# Substitutions in a three-helix minibinder against a Cupriavidus molybdopterin-binding domain protein

An aspartate exposed on a strand is the most distinctive residue of this site: a negative charge in a patch otherwise rich in alanine, leucine, glycine and proline. It belongs to the oxidoreductase molybdopterin-binding domain-containing protein from Cupriavidus, the target here. All judgements of binding below come from a computed interface score, and the structures are predicted too; nothing has been measured.

Target sequence: MNEALSASTGESNVRQYQSDALTISGLPQTLNLDAAALAGCADMVGGPATIQCYSGRHVREVRHWRGVRVTQLLDLAGMQALPIGRRKQSVVAVVAKDAYRCLFTWHELYNTAVGSGVILVVEKDGVAFDPDLGGLHLVSLRDLKLGPRQALAVSGIEVRQWQA

Starting binder, 77 residues: MSEELERFERNLQRYLEKISDEELREFAENIQKILESLTRQIEEAEDPDERAQLEDNQRQYERVARHIRAAMREREQ

This is the structural model for those sequences.
Amino acid sequence: MNEALSASTGESNVRQYQSDALTISGLPQTLNLDAAALAGCADMVGGPATIQCYSGRHVREVRHWRGVRVTQLLDLAGMQALPIGRRKQSVVAVVAKDAYRCLFTWHELYNTAVGSGVILVVEKDGVAFDPDLGGLHLVSLRDLKLGPRQALAVSGIEVRQWQA
Amino acid sequence: MSEELERFERNLQRYLEKISDEELREFAENIQKILESLTRQIEEAEDPDERAQLEDNQRQYERVARHIRAAMREREQ
Repeated sequence: MNEALSASTGESNVRQYQSDALTISGLPQTLNLDAAALAGCADMVGGPATIQCYSGRHVREVRHWRGVRVTQLLDLAGMQALPIGRRKQSVVAVVAKDAYRCLFTWHELYNTAVGSGVILVVEKDGVAFDPDLGGLHLVSLRDLKLGPRQALAVSGIEVRQWQA
Repeated sequence: MSEELERFERNLQRYLEKISDEELREFAENIQKILESLTRQIEEAEDPDERAQLEDNQRQYERVARHIRAAMREREQ
């Protein structure tokens, strides 16, 4: 029996967690992925994994998830075609509908073990894009302490170069 | 072909199947700019390891260009 959303809040929060489409921008090719395209790209599976459900108080273990590695999508948009100096200066922001931004650098995604676990989860325990479980949900499964980075109701990925 | 390359090509094919004719033409234009940029970067690279990485990237985007051309041909039918 899954108890992950027994603490789900009222109607206003359900709309915040509805997401099933993604725009990737800031790279040579802008990508617009609808639900069918995201589901089709989501051929990585895993679990069990501990994913902290939002409302902060519940840690939930998802027994089976399906998703796509963020670097797969960044490569499709042309990330590896940027000059190396610009790649090294790149910040990748995974953007939620409430404007929260979960941040990664190019080095972290491509040059550490963390990147292999940065996944956009599209399905949890057989339910795709479930607004009660975060809709389109970013997780960083290899983060070490204080729980993994995550973002619920993801709608975009924005790439920018940080320059002093 | 590695699992990561197979996933990449599968994801590319599924994306190309969904986009409009105009989006496909824009992608074709962008991929040509990407390839031209990579050619210049390879010519300018002084570090052999950097050049080898750039050549790998060029091969990846050459495969993307091939898929885009195939998709354009299919839409002419």

The aspartate is D43. In the starting design, binder R7 and R10, both on helix 1, form salt bridges with it. Elsewhere on that helix, E4 pairs with target R69, while F8, L12 and Y15 cover nonpolar surface around L76, L31 and L33. Helix 2 lies along the target's P28–Q29 loop and A81, and helix 3 reaches D75, G78 and Q80. Each design below is compared with the working design, meaning the best so far; substitutions are carried forward only when they improve on it.

## F8→Y, K18→A and E50→A

This design changes F8 and K18 on helix 1 and E50 on helix 3, and it ranks far worse, so the starting design remains the working design. F8 packs on the target's D75 and L76, K18 forms a salt bridge with D34, and E50 only grazes I84. The model no longer places the binder confidently, so the new contacts are unknown. Losing the charge of K18 may contribute, but the three changes cannot be separated.

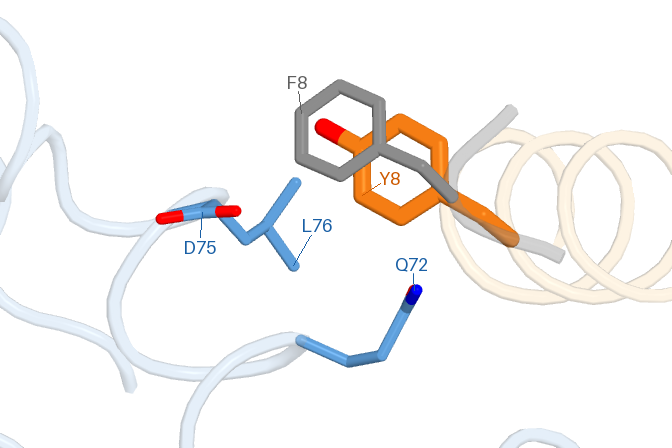
F8→Y laid onto the earlier design's pose, with the old side chain gray, the new one orange and target residues Q72, D75 and L76 blue. Each close-up shows one of several predicted models, with close polar atoms joined by dashes; some don't hold up in repeat predictions, and the text doesn't count them.

## Y15→K, S37→I and Y61→M

With substitutions on all three helices, this design is predicted to be strongly harmful and is set aside. Y15 packs on target L31, L33 and L76; Y61 hydrogen-bonds to the backbone of D75 and Q80 and covers G78, Q80 and A81. S37 has only a glancing contact with A81. No reliable pose emerges for the variant. A plausible reason is that lysine puts a charge where Y15 met leucines, while methionine cannot replace the hydroxyl of Y61.

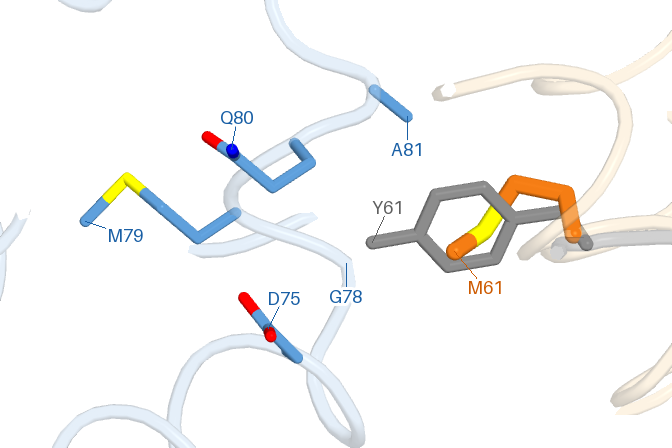
Y61→M laid onto the earlier design's pose, with target residues D75, G78, M79, Q80 and A81.

## F27→Y and Q60→K

Here F27 on helix 2 gains a hydroxyl and Q60 on helix 3 becomes a lysine. The design is superior by the score and becomes the working design. Y27 still packs on the target's Q29 and adds a hydrogen bond to the backbone of L76. Q60 had only brushed D75; K60 packs on it and forms a salt bridge. R7 also gains a hydrogen bond to the backbone of D43, although Y15 loses its contact with L76. The new polar and charged partners probably help, in proportions this pair leaves open.

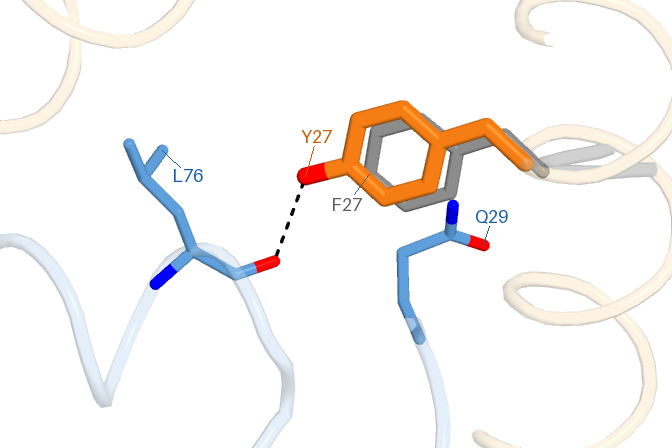
F27→Y, with target residues Q29 and L76.

## E4→Q and E26→D

These substitutions remove one negative charge on helix 1 and shorten another on helix 2. The design ranks worse, and the working design stands. E4 had a salt bridge with target R69 and a hydrogen bond to Q72; Q4 keeps only a hydrogen bond to R69. The backbone of F8 also loses its hydrogen bond to Q72. D26, like E26, hardly meets Q29. The lost charge opposite R69 is the likelier cause, though the two changes were made together.

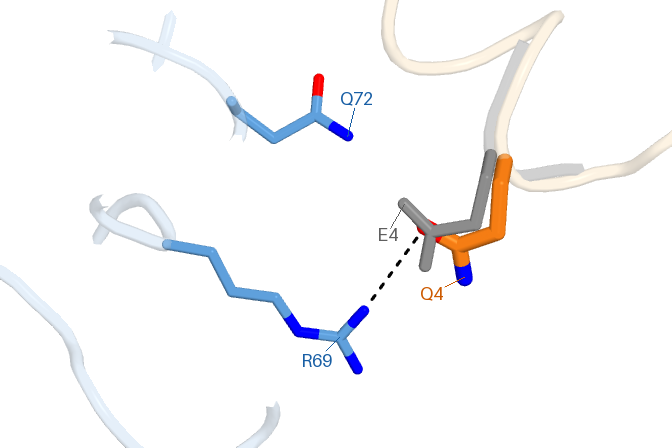
E4→Q, with target residues R69 and Q72.

## E4→L and E26→F

Replacing both glutamates with nonpolar residues gives a design that is inferior by a wide margin, and neither change is kept. E4 again starts with its salt bridge to R69 and hydrogen bond to Q72, while E26 is marginal beside Q29. The binder's position can no longer be predicted with confidence. Leucine can offer R69 neither charge nor a hydrogen bond, which may explain part of the drop; the share due to F26 is unknown.

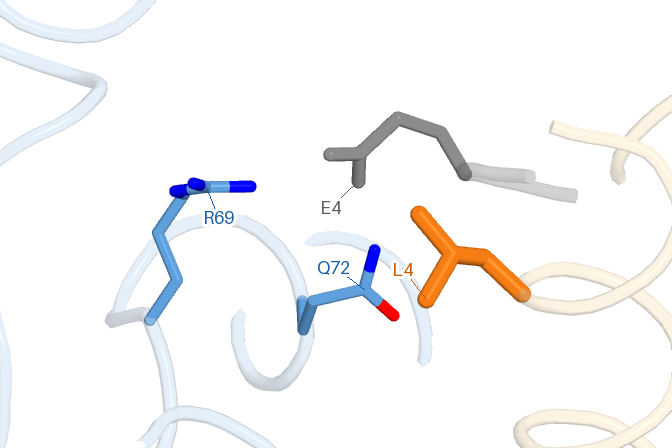
E4→L laid onto the earlier design's pose, with target residues R69 and Q72.

## E23→A and K60→R

One substitution trims helix 2 and the other exchanges one positive side chain for another on helix 3. Together they are predicted to be harmless, with a score about level, and the working design is unchanged. E23 made only a slight contact with target N32, which A23 gives up. R60 keeps the salt bridge with D75 but not the packing. The retained positive charge probably accounts for the small effect.

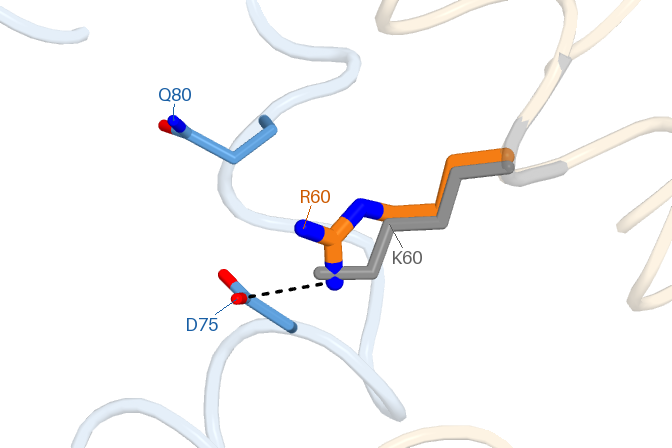
K60→R, with target residues D75 and Q80.

## R10→V and Y61→L

This design swaps a charged residue on helix 1 and an aromatic one on helix 3 for aliphatic side chains. It ranks far worse and is dropped. R10 forms a salt bridge with the target's D43, and Y61 combines hydrogen bonds to the backbone of D75 and Q80 with packing on G78, Q80 and A81. The variant has no trustworthy pose. Neither valine nor leucine can supply the polar interactions lost, a likely but unseparated pair of causes.

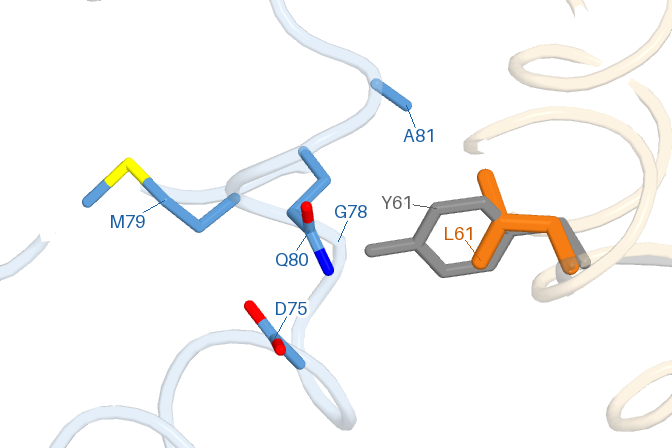
Y61→L laid onto the earlier design's pose, with target residues D75, G78, M79, Q80 and A81.

## K18→I, E26→L and Y27→L

Three polar or partly polar side chains become aliphatic, and the result is predicted to be very harmful; the working design is retained. K18 now lies against target A36 and A37, E26 skims Q29, and Y27 packs on Q29 while hydrogen-bonding to the backbone of L76. Confidence in the binding pose is lost. Leucine at 27 lacks the hydroxyl for that hydrogen bond, which may matter, but the other two changes could weigh as much.

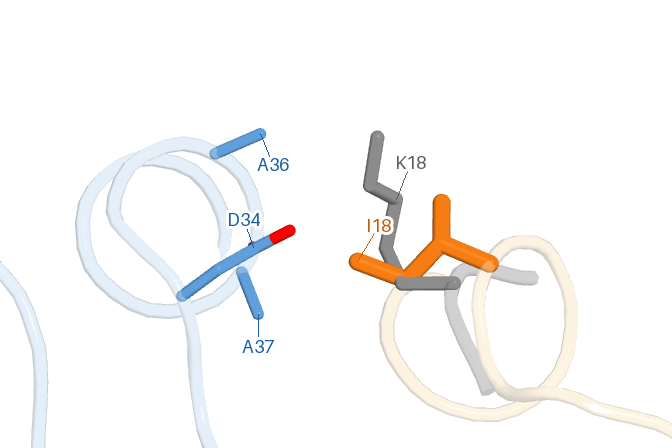
K18→I laid onto the earlier design's pose, with target residues D34, A36 and A37.

## E6→K and E50→D

A charge reversal on helix 1 is joined by a shorter acid on helix 3. This design ranks better and replaces the working design. Position 6 has no steady target contact before or after. At position 50, the glutamate's slight touch on target I84 becomes packing by the aspartate. That is a modest change, and the contacts do not fully explain the gain or show which substitution provides it.

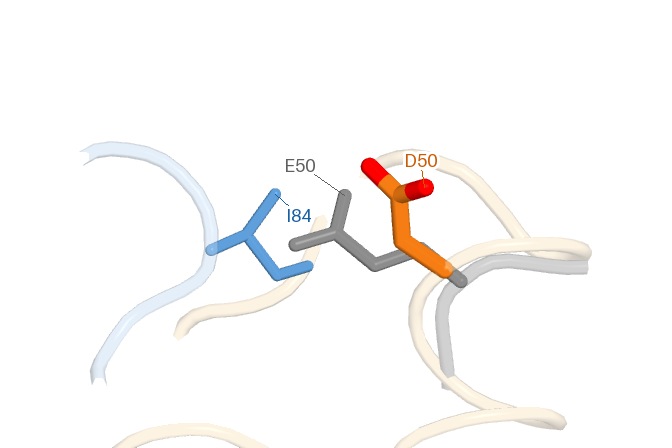
E50→D, with target residue I84.

## N30→H and D50→F

Two larger, aromatic side chains enter here, on helices 2 and 3. By the score the design is far inferior, and both are rejected. N30 hydrogen-bonds to the backbone of target P28 and to Q29, while D50 packs on I84. The prediction settles on no dependable pose. Extra size at either position could disturb the fit, but this design does not say which.

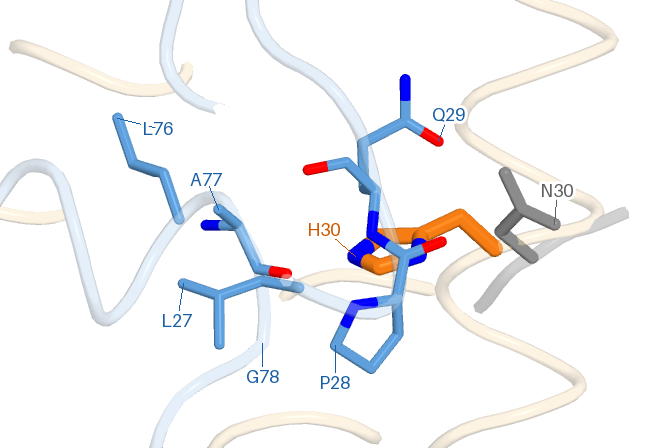
N30→H laid onto the earlier design's pose, with target residues L27, P28, Q29, L76, A77 and G78.

## E26→M and L38→W

On helix 2, an acid becomes methionine and a leucine becomes tryptophan. The design is predicted to be severely harmful, leaving the working design in place. L38 packs on the target's small A81, and E26 makes only a fringe contact with Q29. The new arrangement cannot be modelled confidently. Tryptophan may be too bulky beside A81, though M26 is not cleared.

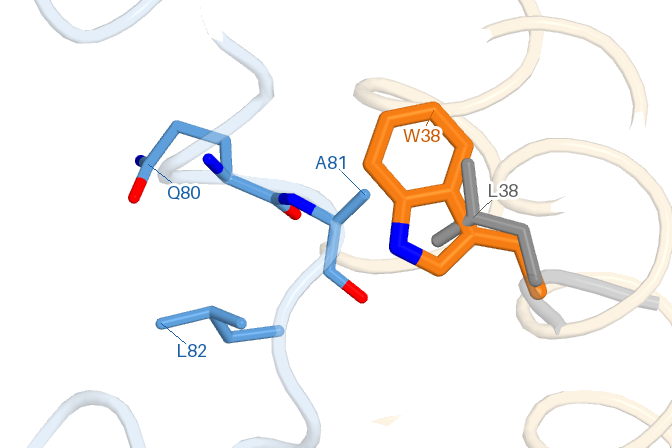
L38→W laid onto the earlier design's pose, with target residues Q80, A81 and L82.

## N30→H and N57→W

N30→H returns, this time with tryptophan at position 57 on helix 3. The design ranks far worse and goes no further, yet its pose is clear. H30 packs on target P28 and Q29 without the hydrogen bonds of N30. W57 packs on D75 and Q80 but loses the hydrogen bond to the backbone of Q80, and neighbouring Y61 loses its contacts with Q80 and A81. Q41 gains a hydrogen bond to the backbone of I84. The bulk of tryptophan probably displaces better contacts, with H30 a possible contributor.

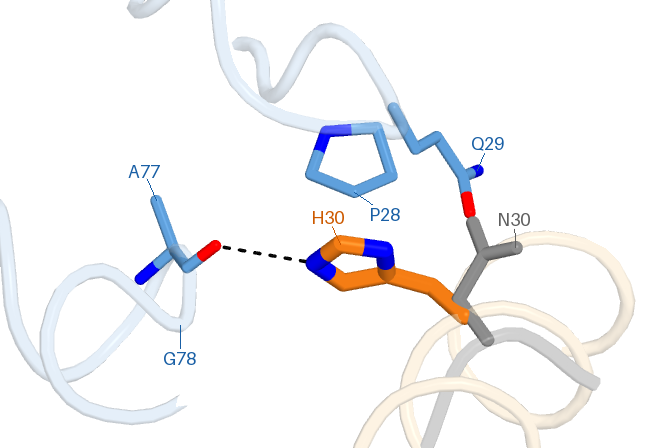
N30→H, with target residues P28, Q29, A77 and G78.

## E4→L, Y15→E and L54→V

Two helix 1 positions change along with L54 on helix 3, and the design is inferior by a large margin. The working design persists. E4 holds R69 and Q72, Y15 packs on the target's L31 and L33, and L54 packs on I84. No firm pose is predicted for the variant. Placing a negative charge against leucines is unfavorable in general, so E15 is a reasonable suspect alongside the lost charge at 4.

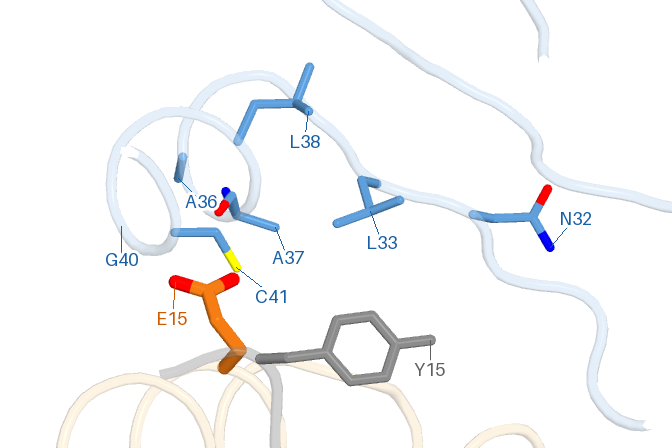
Y15→E laid onto the earlier design's pose, with target residues N32, L33, A36, A37, L38, G40 and C41.

## I34→M, Q53→D and N57→S

This set makes modest changes on helices 2 and 3, and its score is practically unchanged, so it is not adopted. M34 keeps the packing of I34 on target P28 and A81 and adds G78. S57 preserves both the hydrogen bond to the backbone of Q80 and the packing there, while D53 gives up a faint contact with R87. New interactions include salt bridges from R10 to D43 and from D50 to K88. Why these additions bring no predicted gain is not evident from the contacts.

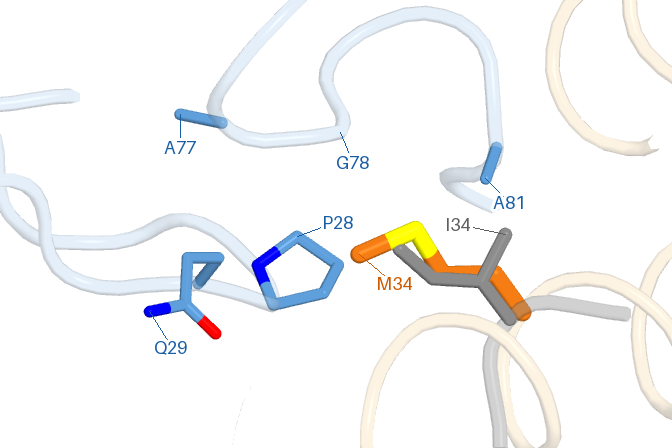
I34→M, with target residues P28, Q29, A77, G78 and A81.

## N11→V, I31→N and I34→M

M34 reappears with a nonpolar residue at 11 and a polar one at 31. The design is superior by the score and becomes the working design. V11 still packs on target C41 but gives up the hydrogen bond of N11 to D43. N31 lightly touches Q29, and M34 again reaches P28, G78 and A81. R10 gains its salt bridge with D43 and Y15 recovers L76, while N30 loses its hydrogen bond to the backbone of P28. Valine's nonpolar surface may suit C41, but the three contributions remain unresolved.

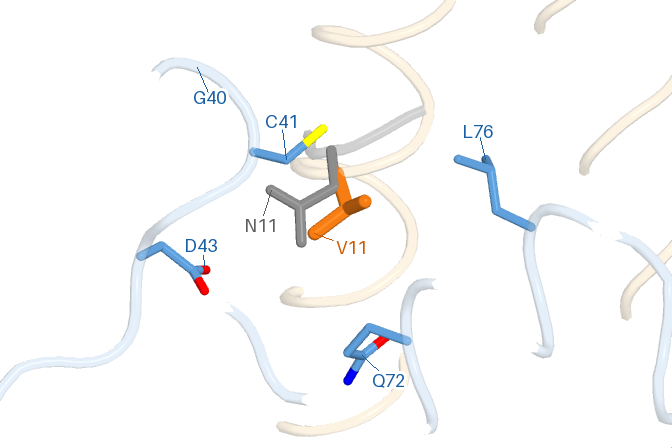
N11→V, with target residues G40, C41, D43, Q72 and L76.

## F8→Q and V11→Q

Two nonpolar residues on helix 1 become glutamines, and the design is predicted to be markedly harmful; neither is retained. F8 had packed on target D75 and L76, whereas Q8 merely grazes Q72. Q11 makes hydrogen bonds to Q72 and the backbone of C41, and still packs on C41. R7, however, loses contacts with M44, Q72 and the backbone of D43. Losing the aromatic surface at 8 probably costs more than the new hydrogen bonds return, though the pair does not prove it.

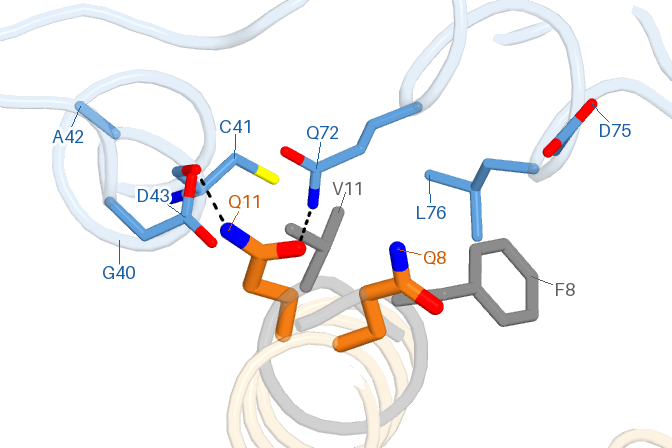
V11→Q and F8→Q, with target residues G40, C41, A42, D43, Q72, D75 and L76.

## R10→N, Y15→D and M34→A

This design removes a positive charge, an aromatic ring and a long nonpolar side chain. It ranks far worse, and the working design is kept. R10 forms a salt bridge with D43, Y15 packs on target L31, L33 and L76, and M34 covers P28, G78 and A81. The variant's pose is too uncertain to interpret. All three replacements are smaller and none carries a positive charge, so lost packing and lost pairing with D43 are both plausible causes.

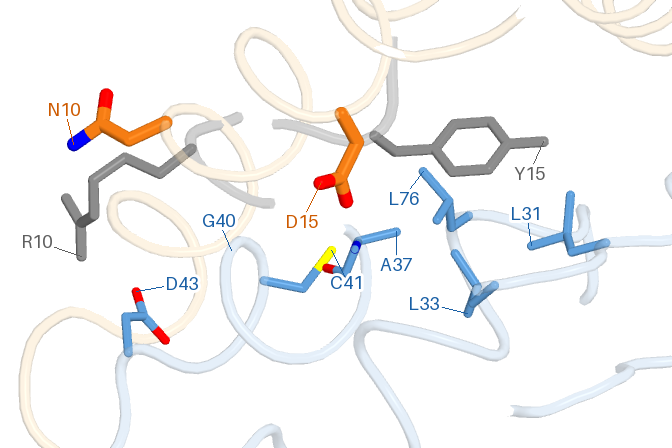
Y15→D and R10→N laid onto the earlier design's pose, with target residues L31, L33, A37, G40, C41, D43 and L76.

## The best design

The best design overall is the one that introduced V11, N31 and M34, built on Y27, K60, K6 and D50. It ranks far better than the starting design, with a confidently predicted interface.

Final binder: MSEELKRFERVLQRYLEKISDEELREYAENNQKMLESLTRQIEEAEDPDDRAQLEDNQRKYERVARHIRAAMREREQ

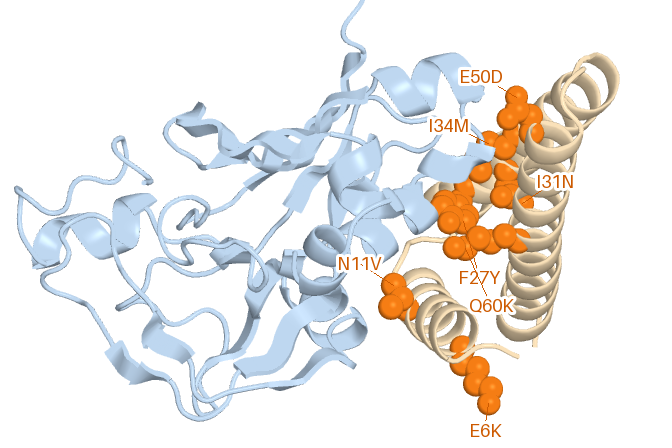
The whole final complex, with the target pale blue, the binder pale orange and the side chains that differ from the start shown as orange spheres.

## What this target wants from a binder

The predictions favor a helix 1 that matches charge at its polar contacts and stays nonpolar between them. An acid at 4 suits target R69: glutamine ranks worse and leucine far worse, always with companion changes. Arginine at 10 suits D43, and both designs that replace it fare badly. Aromatic residues are favored at 8 and 15, facing L76 and the strand leucines; charged replacements at 15 repeatedly accompany large losses. At 11, valine appears in an improvement and glutamine in a failure, so a small nonpolar residue is a reasonable, unproven choice.

On helix 2, tyrosine at 27 is favored for combining packing on Q29 with a hydrogen bond to the backbone of L76. Methionine at 34 is tolerated and may help. Tryptophan at 38 and histidine at 30 occur only in poor designs, which advises caution about bulk near A81 and the P28–Q29 loop.

On helix 3, a positive residue at 60 suits D75, with lysine and arginine nearly equivalent. Tyrosine at 61 appears valuable for its hydrogen bonds and packing together, since neither methionine nor leucine comes through well. A small polar residue at 57 can hold the backbone of Q80, as asparagine and serine both do, while tryptophan is best avoided. Because most substitutions were tested in company, these preferences are predictions to test one at a time, not established rules.